A lysine ends the chain of the target, a UspA domain-containing protein from Dictyosteliaceae, just past a strand whose backbone is available for pairing. Beside that strand lies a helix with both nonpolar and charged side chains.

Target sequence: MKYLISLDGSQQSHKAFELAENLYKPGDHMHIVTITKPKQPLEKGEELLERYEQLCAEKGIKNERIMLKSQDVGIGLEQAISDYSIDILILGTRGMNTLKKIFINSVSNYAMNHAACDVIIAK

Starting minibinder: MLRVRVEIEEDENGIRVELSSEDGDPFEVILPISGDEEDIRRKYRRMPRIIRAFLRLQERKRAQ

Here is the predicted structure of the unmutated complex.
């Protein structure tokens, strides 16, 4: 199963990662993503990904980083879900606006409904 | 003994599941409805794995 975890440095995004750790089984693949606005420096996103890559390595979790620049976090997540054929998106509550945009697009866009991406929100 | 609550609702956007415990780090699961019976069955097959992952996380938090 392919997971996408959106990391933003919040406690809720960390809880999302912790749930993903307990969901992971051998043969699964964990995608960890940060999305930075085009005019913002990438250093915080890089440091965050390095921290979580280390956590994955310590637990033997097969993972891949995704580092995106996007003005809109929802658009960035939607693109990553499509590009990597994600089965489950796991994010914190700060992604609530992102979640609304994904679901609105899925309902309004027939192709996105067939992507069958499920969502878990850490509150 | 750890007790968790599973609340399931269905609406026009899909199946929504709230996972909670007394110690209170809830998760919300959203399974979009496609109208395809096989898609619905696939989504329900995922729920036991997600609930078990939630239980494991809660047990580890209580041990700390």

All structures and outcomes here were computed, and none was tested by experiment.

In the starting model, the binder's third strand paired with the target's Val119, Ile121 and Lys123. The binder's helix ran across the target's Glu18, Leu19, Asn22 and Leu23. Each variant was made from, and compared with, the working design, meaning the best one so far.

The first variant carried Arg49→Lys, and predicted affinity decreased sharply. Arginine had hydrogen-bonded to the target's Tyr3 and Leu23 backbone and formed a salt bridge with its Asp28. Lysine keeps the charge but offers fewer hydrogen-bonding directions, which may have mattered in this design. The variant could not be placed reliably on the target.

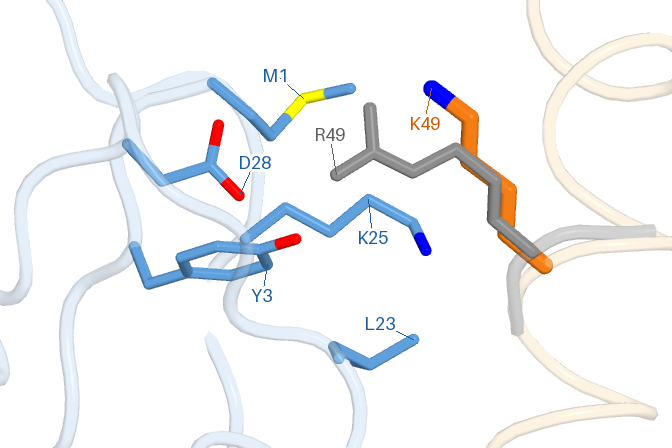
Arg49→Lys near the target's Tyr3, Leu23 and Asp28, with the old side chain gray, the new one orange and target residues blue. Only one of the repeated predictions is pictured each time, with dashes for its possible hydrogen bonds; the description keeps to bonds found in a majority of the models.

Combining Ile30→Asn, Arg46→Phe and Arg49→Trp had a strongly negative predicted effect. Ile30 had rested against the target's Val119, and both arginines had bridged to target aspartates. No dependable binding geometry emerged, and the loss could not be traced to one mutation.

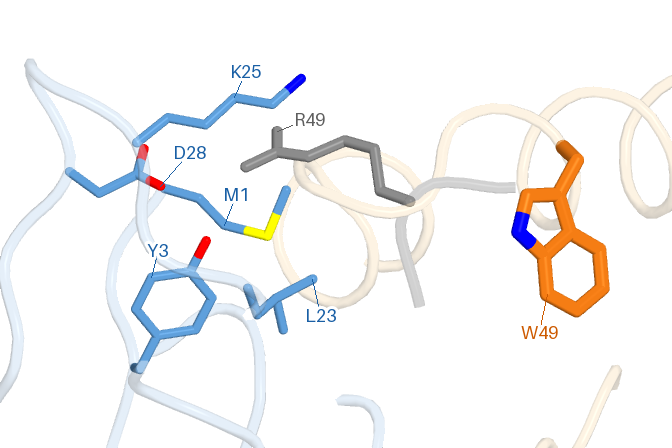
Arg49→Trp, overlaid on the earlier pose, near the target's Tyr3, Lys25 and Asp28.

With Phe27→Thr, Glu28→Pro and Arg49→Gly, predicted affinity fell steeply. The model was too uncertain to show new contacts. Threonine is much smaller than the ring that had lain against the target's Leu19, Ile120 and Ala122, proline cannot donate a backbone hydrogen bond to its Ile121, and glycine has no side chain. Any of these could have contributed.

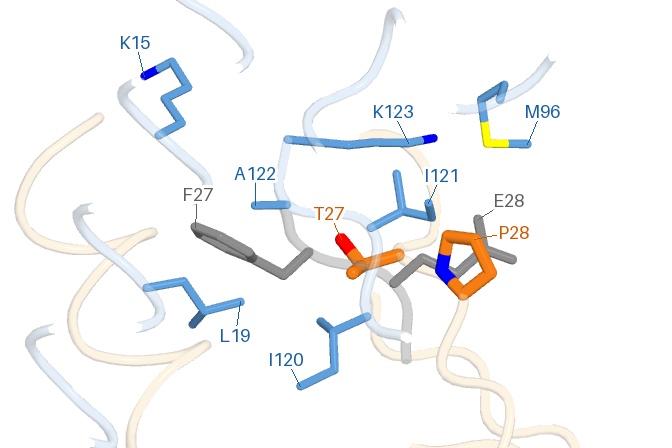
Glu28→Pro and Phe27→Thr beside the target's Leu19, Ile120, Ile121 and Lys123.

Phe27→Pro alone also caused a large decrease in predicted affinity. The ring's contacts vanished, leaving proline only grazing the target's Lys123. The binder shifted, and its Pro26 and Glu28 lost their backbone hydrogen bonds to the target. Position 27 probably needed both nonpolar bulk and a backbone suited to a strand.

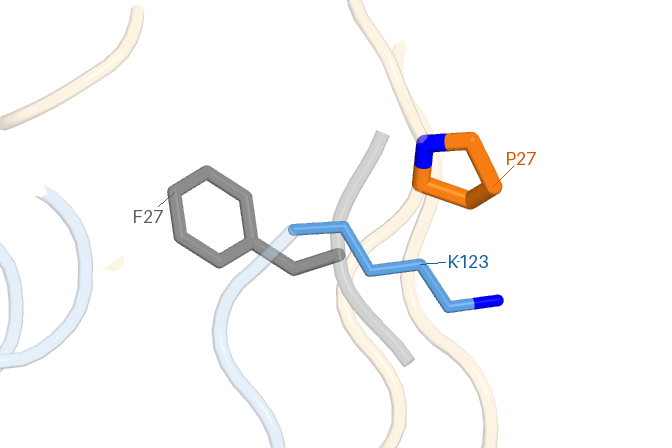
Phe27→Pro near the target's Lys123, with the old binder overlaid on the new pose.

The predicted effect of Asp39→Phe, Lys43→Glu and Arg49→Thr was heavily negative. Asp39 had been peripheral, but Lys43 had formed a salt bridge with the target's Asp118, which glutamate would be expected to repel. Threonine also lacked arginine's reach. Without a trustworthy pose, these explanations remained tentative.

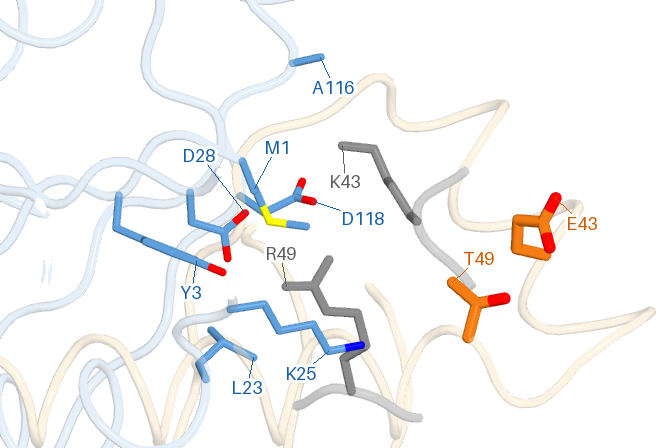
Arg49→Thr and Lys43→Glu, overlaid on the earlier pose, near the target's Tyr3, Asp28 and Asp118.

Asp39→Glu, Arg42→Gln and Ala53→Val together lowered predicted affinity greatly. The first two positions had only brushed the target's Ala116, whereas Ala53 had sat against its Asn22 and Leu23. Branched valine may have crowded that spot, but it was not tried alone, and the variant's placement was uncertain.

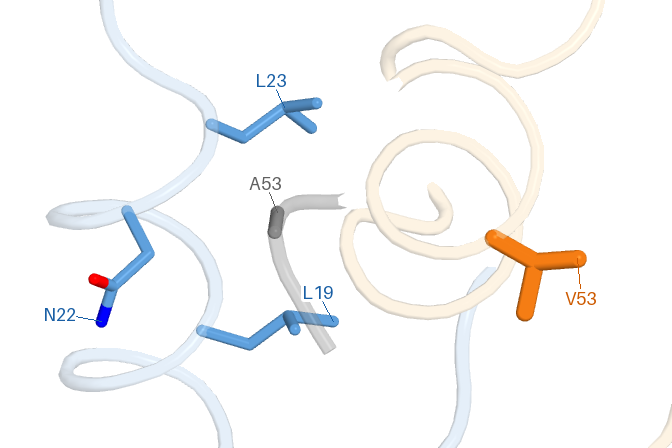
Ala53→Val, overlaid on the earlier pose, beside the target's Leu19, Asn22 and Leu23.

The next variant joined Asp25→Tyr, Pro26→Tyr and Phe27→Trp, and predicted affinity decreased. Tyr26 kept the backbone bond to the target's Lys123, and Trp27 still covered its Leu19, Ile120 and Ala122. The target's Lys15, however, lost both its salt bridge with the binder's Asp25 and its contact with the ring, a plausible cost.

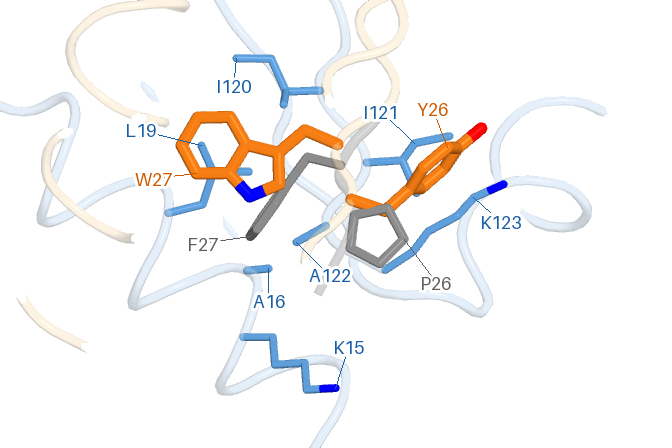
Phe27→Trp and Pro26→Tyr beside the target's Lys15, Leu19, Ile120 and Lys123.

Lys61→Met left predicted affinity about the same. A salt bridge with the target's Glu18 gave way to a faint contact with its Lys15. That charge pair, near the end of the binder's helix, apparently contributed little.

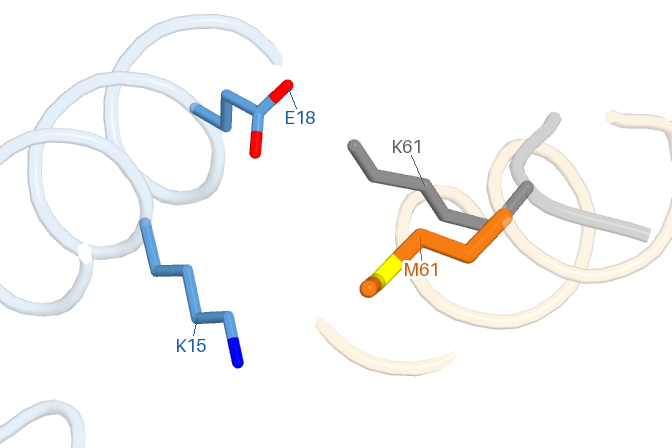
Lys61→Met near the target's Lys15 and Glu18.

With Arg46→Ile, predicted affinity increased. Arginine had touched the target's Met1 and formed salt bridges with its Asp87 and Asp118. Isoleucine gave up the bridges but nestled against both Met1 and Ile88, while the binder's Lys43 gained contact with Asp118. Covering this nonpolar patch seems to have been worth more than the charge pairs, which must compete with water. This variant became the working design.

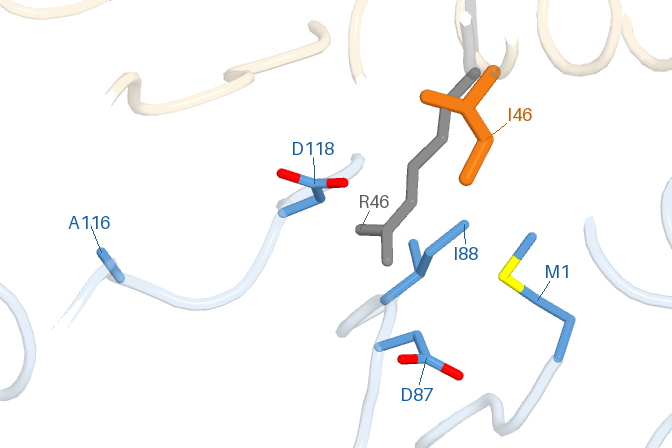
Arg46→Ile among the target's Met1, Asp87, Ile88 and Asp118.

Glu28→Val was roughly neutral for predicted affinity. Valine lost the salt bridge to the target's Lys123 but preserved the backbone hydrogen bond to its Ile121, suggesting that strand pairing mattered more here than charge.

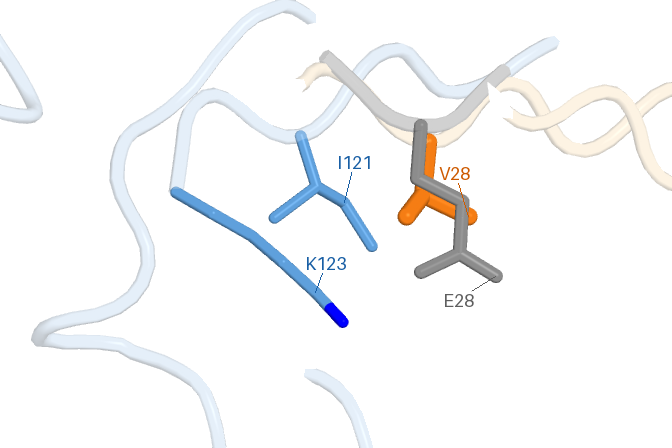
Glu28→Val beside the target's Ile121 and Lys123.

Glu12→Arg, Pro26→Glu and Glu28→Leu had a positive predicted effect. Position 12, in a loop, made no lasting target contact before or after. Glu26 held the target's Lys123 as proline had, and Leu28 stayed against its Ile121 without the old salt bridge. The binder's Phe27 regained a contact with Ile120 that had lapsed with the mutation at 46. Leucine suits a nonpolar neighbor, but no single mutation could be credited. All three were carried into the working design.

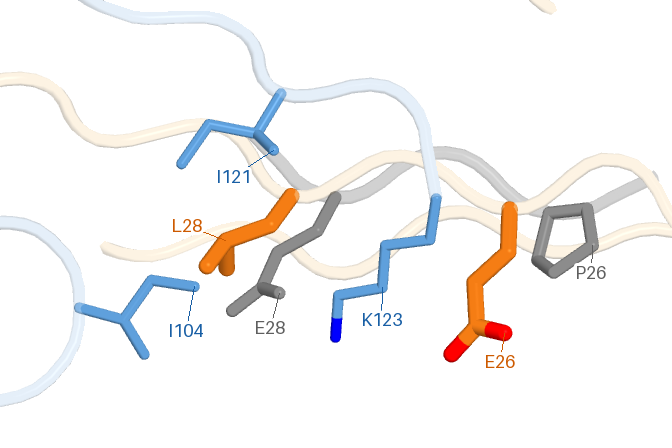
Glu28→Leu and Pro26→Glu near the target's Ile104, Ile121 and Lys123.

Predicted affinity hardly moved with Leu28→Glu, Arg49→Met and Leu57→Met. Glu28 restored the bridge to the target's Lys123, and Met57 covered its Glu18 and Leu19 as leucine had. Met49 touched the target's Leu23 but made none of arginine's polar bonds, so these appeared dispensable in this combination.

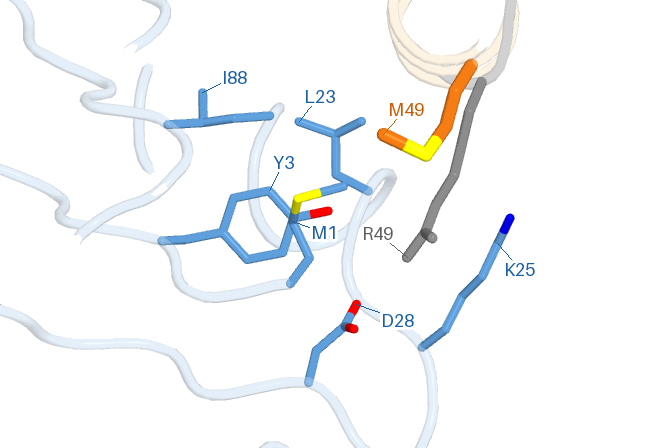
Arg49→Met near the target's Tyr3, Leu23, Lys25 and Asp28.

Glu26→Gln made no appreciable difference to predicted affinity. Both residues lay against the target's Lys123 and bonded to its backbone, so the negative charge seemed unnecessary.

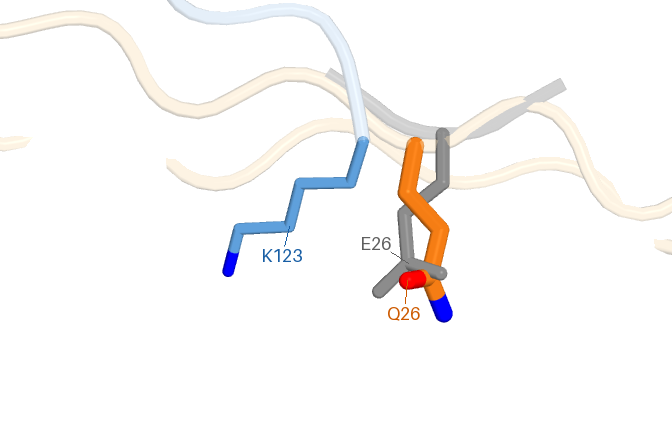
Glu26→Gln beside the target's Lys123.

For Glu26→His, Leu28→Phe and Arg49→Glu, the predicted effect was negligible. Both strand positions kept their backbone bonds, although Phe28 lost leucine's side-chain contact with the target's Ile121. Glu49 exchanged arginine's interactions for a salt bridge with the target's Lys25. With both Lys25 and Asp28 nearby, this part of the target could evidently offer a partner to either charge.

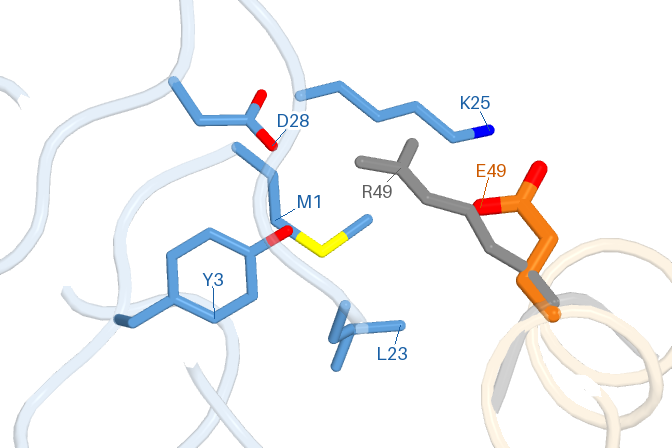
Arg49→Glu near the target's Tyr3, Lys25 and Asp28.

Arg49→Met on its own left predicted affinity essentially unchanged. Methionine only skimmed the target's Met1, Leu23 and Lys25, while the binder's Arg42 found a salt bridge with the target's Asp87. The contacts did not explain why lysine had been so costly earlier. The mutations adopted since then may have made the binder less dependent on position 49.

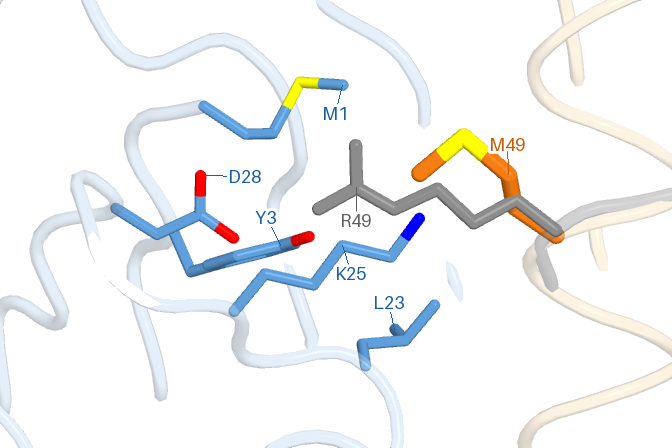
Arg49→Met beside the target's Met1, Leu23 and Lys25.

Phe27→Trp, Arg56→Gln and Lys61→Tyr had little net predicted effect. Tryptophan kept phenylalanine's contacts and also reached the target's Ala16 and Ile121. Gln56 largely let go of the target's Asn22, and Tyr61 replaced the salt bridge to its Glu18 with a hydrogen bond. A larger ring could thus fit at 27, this time with the binder's Asp25 intact, but the extra contact brought no overall gain.

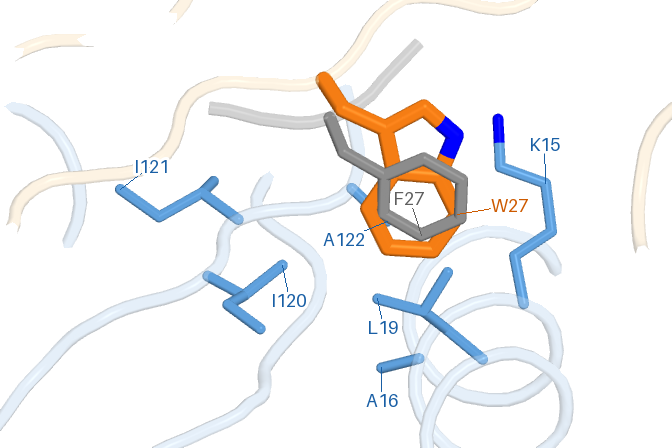
Phe27→Trp against the target's Lys15, Ala16, Leu19, Ile120 and Ala122.

After Arg60→His, predicted affinity held steady. Histidine made less contact with the target's Asn22 than arginine had but kept a hydrogen bond to it, which apparently sufficed.

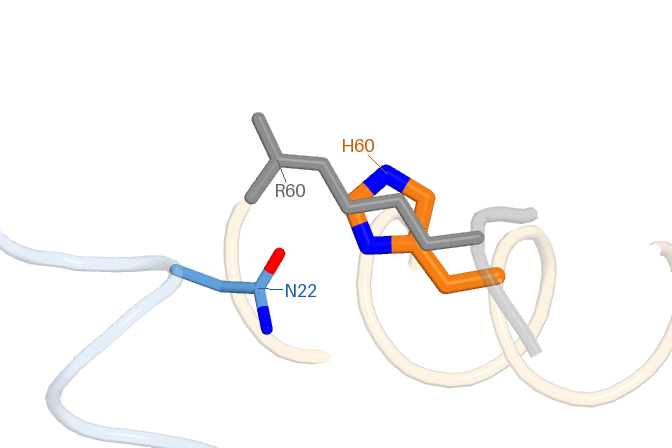
Arg60→His beside the target's Asn22.

The best design overall carried Glu12→Arg, Pro26→Glu, Glu28→Leu and Arg46→Ile. Its predicted affinity was far higher than that of the start, and its interface was modelled with confidence.

Final sequence: MLRVRVEIEEDRNGIRVELSSEDGDEFLVILPISGDEEDIRRKYRIMPRIIRAFLRLQERKRAQ

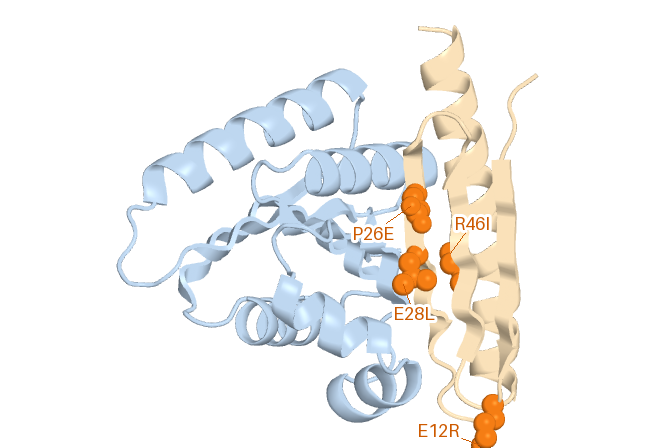
The final complex, with the target pale blue, the binder pale orange and side chains that differ from the start as orange spheres.

The predictions favor a binder whose positions 26, 28 and 30 pair through the backbone with the target's Lys123, Ile121 and Val119. Side chains at 26 and 28 can vary, but proline is best avoided at 27 and 28. Position 27 appears to need a large nonpolar side chain, such as an aromatic ring, over the target's Leu19, Ile120 and Ala122. At 46, isoleucine against the target's Met1 and Ile88 is preferred to arginine.

Along the binder's helix, the models support nonpolar residues at 50 and 57 and a small one at 53, covering the target's Leu19 and Leu23. The binder's Ala53, Asp25 and Lys43 are prudent to keep, the last two for their salt bridges to the target's Lys15 and Asp118, though each was changed only alongside other mutations. Positions 60 and 61 look tolerant. Arginine is the safest choice at 49, where alternatives were tolerated only in the improved design.